# A minibinder against prostamide/prostaglandin F synthase

The target is prostamide/prostaglandin F synthase from Bdelloidea, possibly a single domain of it. Its site combines helices and loops, which face a 90-residue minibinder.

Target sequence: MSVDQLDSAIGDTLVTRVTDKTYVPIRSLYSNQPVVMIFLRRFGCQLCRSYALKLSNELHPILKKNNIGFVGIGLEQFGLEEFQQGNYFSGDLYVDEGKKTYRTLGLPYLGWIKGISDLFVSSTRTWNDETKKMGVTGNLKGDGFQLGATYVVGPKDGKVWLAHPQKDYGDHPSIDEIVKTLRNNIIRFDLHLSDKKQEWDRFVRNTFTIIYSKELNASL

Starting binder: MIIKLRLINKETGAVLDATAIEVEEDENGIVTFFAALLLFDADGEFLGGAPDILNIPKEKIKQFLEDDAKEYLRQNGLDPDNYEVEWEVE

Computed backbone of the complex, before any changes:
């Protein structure tokens, strides 16, 4: 089932902030800004670790520049310490003990036959190639048949700008898709690319200087 | 190569199955395995598991499977000492 806004579906759901172990309602994560929210599979998942790391390296700097939250939700405490020590995720990390948000959002829990067969699909193999390049490892611990998702939501009521529940272990939105979503929904997103404005201002100034220099040389 | 590990509850006969299938080996001796742990109850009903792709040296796969299988039992409140270990390698 798709949802139009997170606030009505999971806004009151409590998650545990990993830095201080306090419980917070999900709405507090997007009430004051847009958020890219990653619902992780188990913390030991090699493909989840590599996706989280890729987003951390390539997306999170853009999010910071634009005052957009970067949030990860884990499904269990098991494996959390190892995941943190591996530095796979640079955003704010929370745990949804009991997988309440996963169930409410309808994220698939695979039967074991489909869970095994999904190891063989092309998206899994393609993402494994990327994972190997990054040197990321995984394990076989944790509740492994729960799939995750990527959500991009607006502020206040958490209007869903992008919902990407995983269909298989390697099914993630590209960074380009996430950025396009943010650009389409945040009016001033491109205005923070001040380098182009500075180039234009410099071009105008330089053009004036050239014209003035030519006039000066011609009078000499 | 297919590597199968079964942990069998000594009292109930309940099984944890851990299987790794060798898919490819790179020039550095790192092997890609498709792997999964599957936990069943005494009646054969599926209770949960953890599938993944592993990229590890071939010589480490058996110890890796055994260590993670025992930890998977512990995470589910089960004592690994109550299980017999059976191996099959093809």
């Amino acid at each position: 089932m798709s949802v139009d806004q997170l606030d009505s579906a999971i806004g009151d759901t409590l998650v545990t902030r990993v830095t201080d172990k306090t419980y917070v309602p999900i709405r507090s994560l997007y009430s004051n800004q847009p958020v890219v929210m990653i619902f992780l599979r188990r913390f030991g998942c090699q493909l989840c670790r590599s996706y989280a790391l890729k987003l951390s390296n390539e997306l999170h700097p853009i999010l910071k520049k634009n005052n957009i939250g970067f949030v990860g939700i884990g499904l269990e405490q098991f494996g959390l310490e190892e995941f943190q020590q591996g530095n796979y995720f640079s955003g704010d990390l929370y745990v949804d003990e009991g997988k309440k948000t996963y169930r409410t959002l309808g994220l698939p829990y695979l039967g074991w036959i489909k869970g095994i067969s999904d190891l063989f699909v092309s998206s899994t193999r393609t993402w494994n190639d990327e994972t190997k390049k990054m040197g990321v490892t995984g394990n076989l611990k944790g509740d492994g048949f729960q799939l995750g998702a990527t959500y991009v939501v607006g502020p206040k009521d958490g209007k869903v700008w992008l919902a990407h529940p995983q269909k298989d272990y390697g099914d993630h939105p590209s960074i380009d898709e996430i950025v396009k979503t943010l650009r389409n929904n945040i009016i001033r997103f491109d205005l923070h690319l001040s380098d182009k404005k500075q180039e234009w201002d410099r071009f105008v100034r330089n053009t004036f200087t050239i014209i003035y220099s030519k006039e000066l040389n011609a009078s000499l | 190569m297919i590597i199968k590990l079964r942990l069998i509850n000594k009292e109930t006969g309940a099984v944890l199955d851990a299987t790794a299938i060798e898919v490819e080996e790179d020039e550095n001796g790192i092997v890609t395995f498709f792997a999964a742990l599957l936990l069943f109850d005494a009646d054969g009903e599926f209770l949960g598991g953890a599938p993944d792709i592993l990229n590890i040296p071939k010589e480490k796969i058996k110890q890796f499977l055994e260590d993670d299988a025992k930890e998977y039992l512990r995470q589910n409140g089960l004592d690994p000492d109550n299980y017999e270990v059976e191996w099959e390698v093809e």

Binder strands 3 and 4 meet the target's hydrophobic W112, L119 and F145 and its polar R42, Q46 and N128. Binder helix 1 lies along the target loop containing L140, K141 and G142. All structures and outcomes here come from computation, not experiment. Each trial edits the parent sequence, meaning the best design so far.

## Helix 1 and the neighbouring strands

Trial 1 changes F to L at position 40, F to D at position 64, E to W at position 71 and Y to R at position 72. Predicted affinity rises, and all four edits carry forward. In helix 1, R72 hydrogen-bonds to the backbone of target L140 and G142, which tyrosine only grazes. Binder W71 keeps the glutamate's contacts with target F78 and K141 and adds G142. Positions 40 and 64 lose their target contacts, so a better grip by 71 and 72 is a plausible explanation, though no edit is isolated.

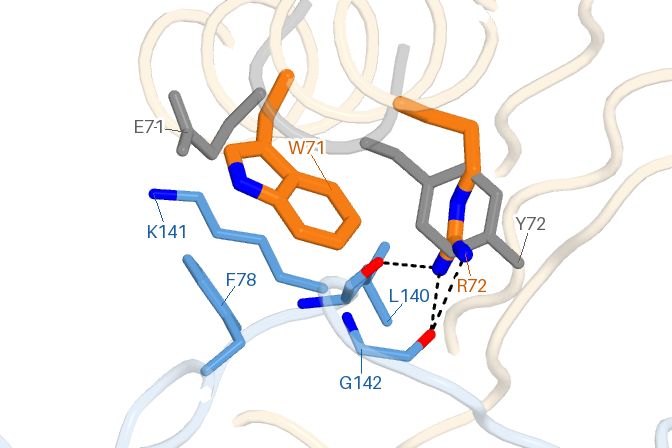
E to W at position 71 and Y to R at position 72, with old side chains gray, new ones orange, and target F78, L140, K141 and G142 blue. Here and below, any dashes link polar atoms that lie close in one sampled model; the text follows the consensus of the predictions, so the two can differ.

Trial 2 combines A to V at position 36, D to Q at position 52, D to N at position 67 and R to E at position 72. The result is a large predicted loss. Position 52 trades its salt bridge with target R42 for a hydrogen bond, E72 lets go of the target loop, and binder G49 loses its backbone hydrogen bond to target G144. Position 36 shifts from target I116 to W112, while 67 has little contact either way. The lost polar links probably matter, but their shares cannot be separated.

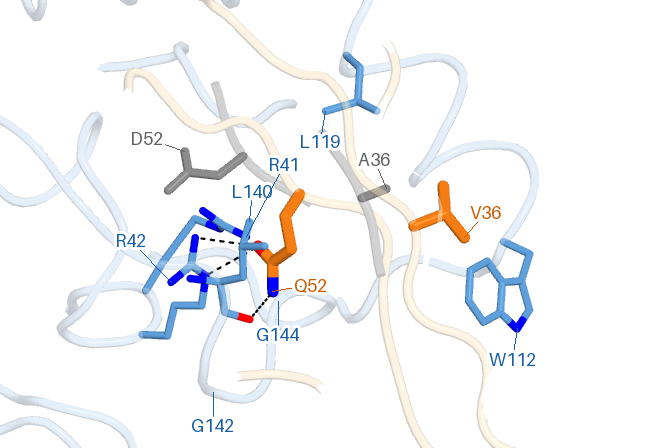
D to Q at position 52 and A to V at position 36, with target R41, R42, W112 and L140.

Trial 3 changes F to L at position 46, in a binder loop. The modelled interaction gets stronger, and the edit joins the parent sequence. Both side chains rest against target W112 and F145. The smaller leucine may let strand 4 settle better: binder D52 gains a salt bridge with target R41 and binder I53 reaches target L47, although some other contacts lapse.

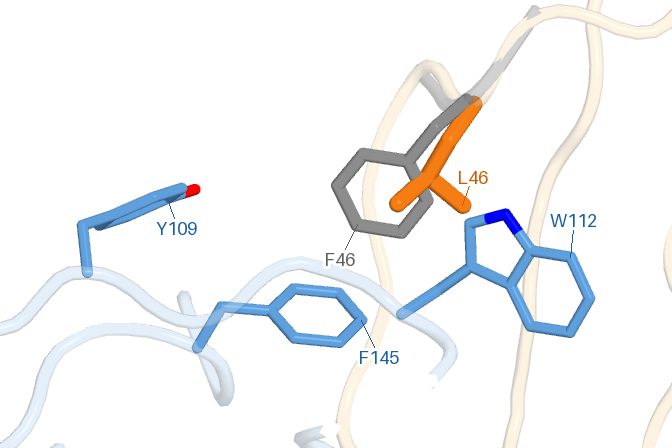
F to L at position 46, beside target Y109, W112 and F145.

Trial 4, Q to E at position 75, leaves predicted affinity about level and is not kept. Neither residue holds a lasting target contact from this helix position, which may be why the added charge matters little.

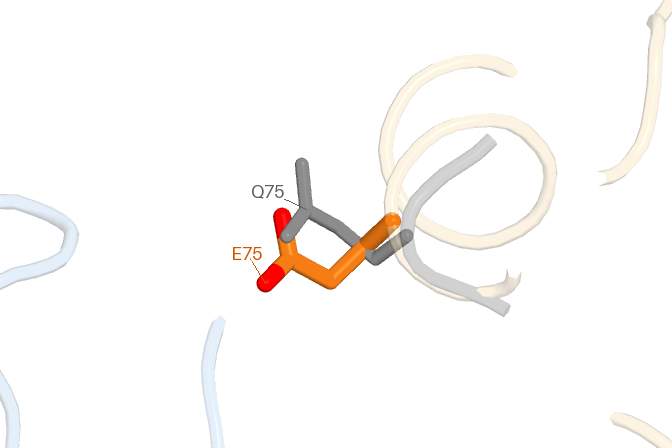
Q to E at position 75, with no target residue near enough to draw.

Trial 5, D to E at position 68, gives a poorer predicted binder. Glutamate keeps the hydrogen bond to the backbone of target L140 but loses the salt bridge with target K141, and binder L37 slips off L140. Since the charge is unchanged, the extra methylene probably spoils the geometry.

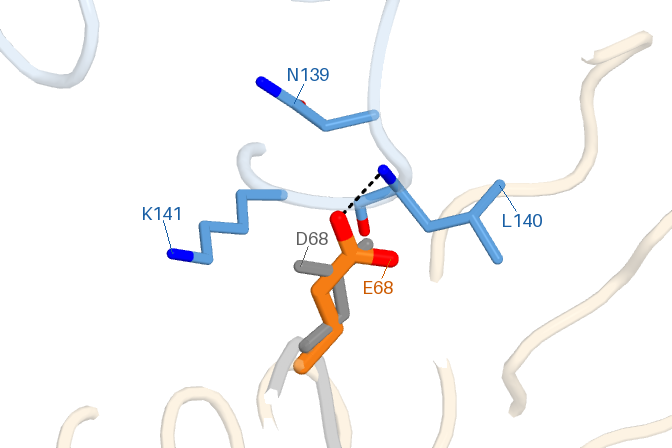
D to E at position 68, beside target N139, L140 and K141.

Trial 6 makes four edits: L to V at position 16, F to L at position 34, W to E at position 71 and R to Q at position 72. The modelled interaction is essentially unchanged, so the parent sequence stays. Position 16 is off the interface, and binder L34 and Q72 preserve their predecessors' contacts. Position 71 gives up target F78 and G142, but binder Q75 picks up both, perhaps compensating.

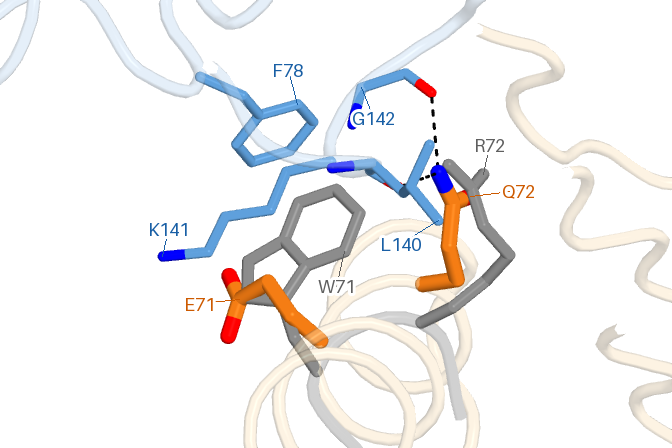
R to Q at position 72 and W to E at position 71, with target F78, L140, K141 and G142.

## Around the target's L140 loop

Trial 7 changes T to D at position 32, A to W at position 35, P to Y at position 51 and L to W at position 54. Predicted affinity falls sharply. Binder D32 gains a salt bridge with target K132 but sits near the like-charged D129. Binder Y51 reaches target W112 and I116, yet positions 35 and 37 lose target L140, and 54 loses G138 and N139. Three added aromatics may be too bulky for these closely fitted strands.

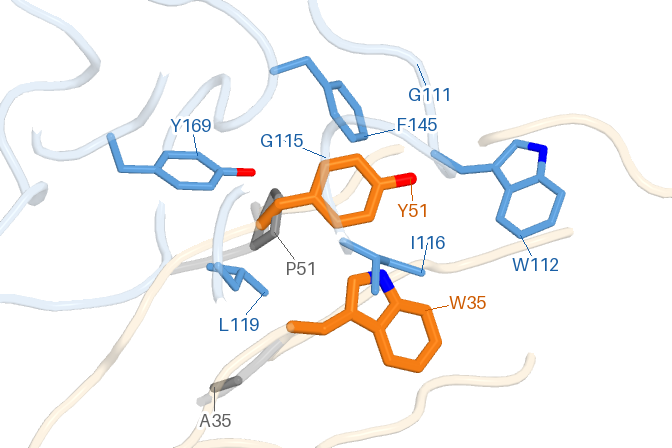
P to Y at position 51 and A to W at position 35, with target W112, I116, L119, F145 and Y169.

Trial 8 brings together F to L at position 34, L to F at position 46, L to M at position 54 and D to E at position 68. The modelled interaction gets much weaker. Binder L34 still meets target L119 and F120, but position 46 loses target W112, 54 loses G138 and N139, and 68 loses its salt bridge to K141. Trials 3 and 5 already argue against F46 and E68; the methionine's share is unknown.

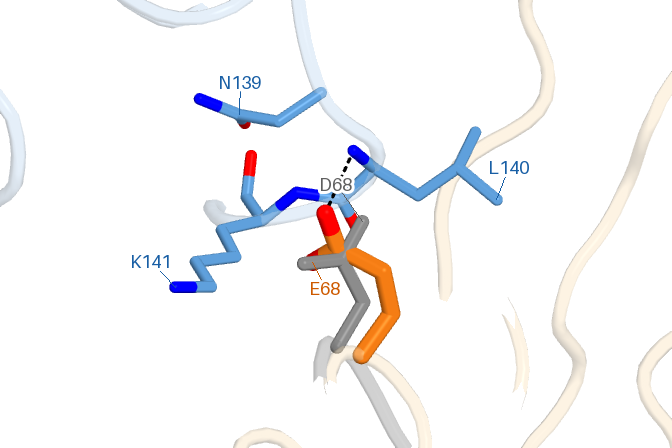
D to E at position 68, with target N139, L140 and K141.

Trial 9, R to Q at position 72 alone, is expected to reduce affinity. Glutamine still hydrogen-bonds to the backbone of target L140 and G142, so the local contacts do not explain the result. The same edit is tolerated in trial 6, suggesting that its effect depends on its neighbours.

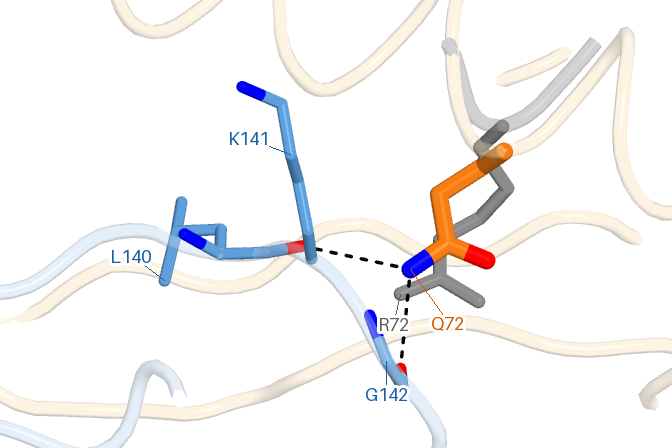
R to Q at position 72, beside target L140, K141 and G142.

## Strands 2 and 3 and their surroundings

Trial 10 changes E to D at position 24, with no appreciable predicted change, and the parent sequence keeps glutamate. Either acid forms a salt bridge from strand 2 to target K132. Aspartate avoids the nearby target D129, but packing lost at binder I53 and L54 may offset that relief.

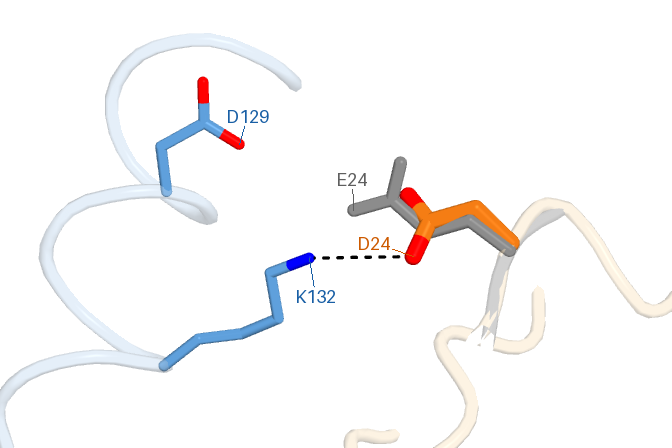
E to D at position 24, near target D129 and K132.

Trial 11, E to W at position 24, produces a predicted loss. Tryptophan only brushes target K132 and cannot form the salt bridge. Binder I53 and L54 lose the same packing as in trial 10, so the missing charge is the likelier cause.

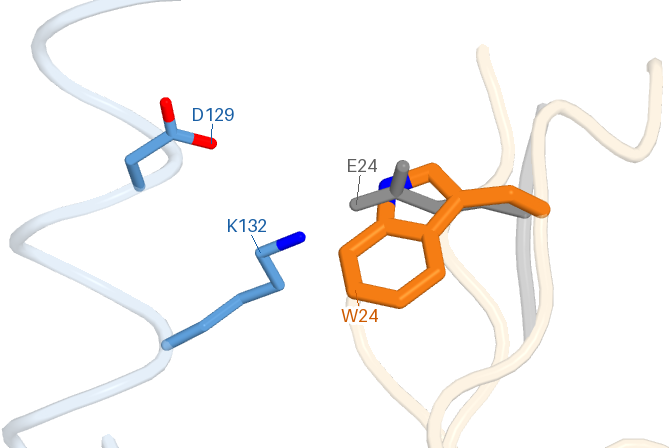
E to W at position 24, near target D129 and K132.

Trial 12, L to Y at position 37, yields a far poorer predicted binder. This strand 3 position still touches target L140, but binder G49 loses its hydrogen bond to target G144, and binder A36 and L46 part from target I116 and F145, respectively. The larger ring may push the sheet out of position.

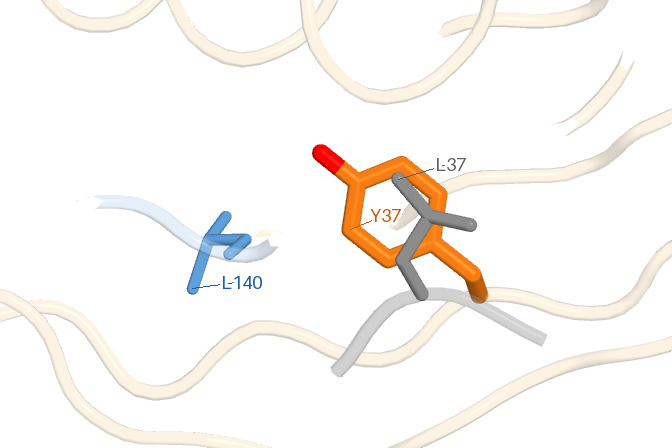
L to Y at position 37, beside target L140.

Trial 13 changes V to E at position 23, K to E at position 60, W to E at position 71 and R to K at position 72. Predicted affinity falls. Binder E23 gains a salt bridge with target R125, and position 60 stays off the interface. Binder E71 no longer touches target G142, while K72 hydrogen-bonds to G142 but not L140. A looser hold on this loop may outweigh the new charge pair.

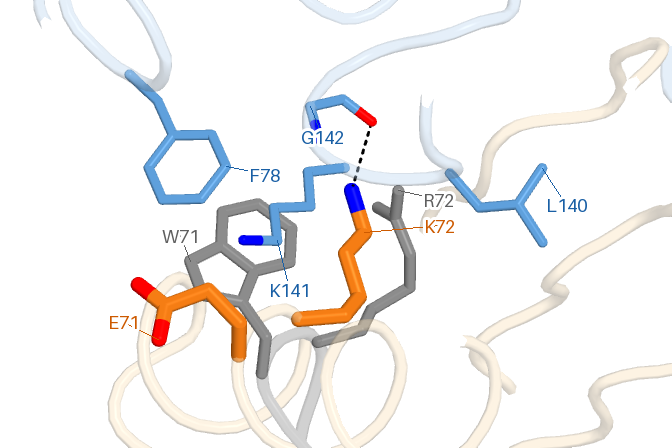
W to E at position 71 and R to K at position 72, with target F78, L140, K141 and G142.

Trial 14, L to F at position 37, weakens the modelled interaction. Contact with target L140 persists, but binder A36, L46 and G49 suffer the same losses as with tyrosine. Aromatic bulk therefore looks like the shared problem, with tyrosine's hydroxyl perhaps adding to the cost.

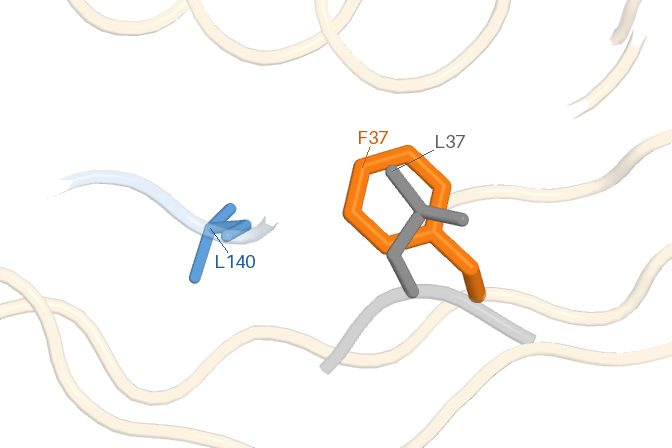
L to F at position 37, beside target L140.

Trial 15 combines V to D at position 23, L to V at position 38, G to L at position 49 and D to E at position 68. These edits are expected to reduce affinity greatly. Binder D23 pairs with target R125, but the shorter V38 loses target W112, and E68 again lacks the salt bridge to K141. Binder L49 touches target W112 and F145 but no longer makes the backbone bond to G144. Any of these losses could contribute.

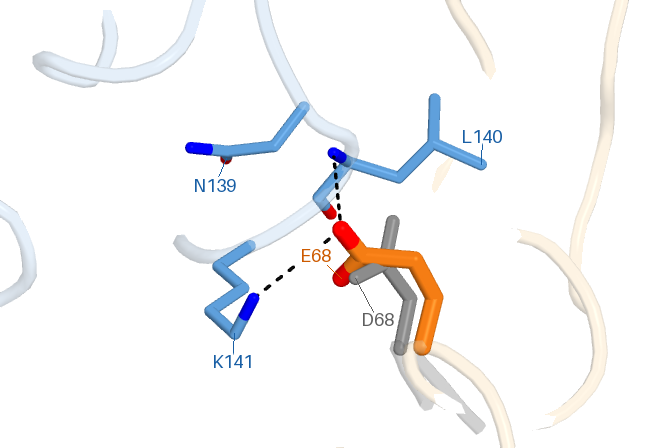
D to E at position 68, near target N139, L140 and K141.

## The whole interface

The best design comes from trial 3 and is a far better predicted binder than the start. It carries the new residues L40, L46, D64, W71 and R72.

Final binder: MIIKLRLINKETGAVLDATAIEVEEDENGIVTFFAALLLLDADGELLGGAPDILNIPKEKIKQDLEDDAKWRLRQNGLDPDNYEVEWEVE

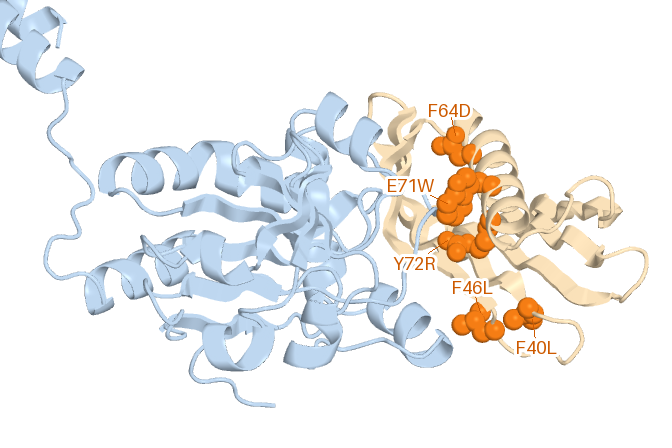
The final complex, with the target pale blue, the binder pale orange and side chains that differ from the start as orange spheres.

The predictions favor a binder that holds the target's L140 loop with both helix and sheet. On helix 1, they favor a short acid at 68 to pair with target K141, and arginine at 72 to bond to the loop backbone. Tryptophan at 71 covers target F78, though its benefit is never isolated.

In and beside the sheet, they favor leucine over aromatics at binder positions 37 and 46, and either acid at 24, facing target K132. Combined edits suggest, less firmly, keeping binder A35, G49 and P51 compact, leucines at 38 and 54, and aspartate at 52 for target R41 and R42. The changes to avoid are added bulk on the strands, a longer acid at 68, and edits that cost binder G49 its backbone hydrogen bond to target G144.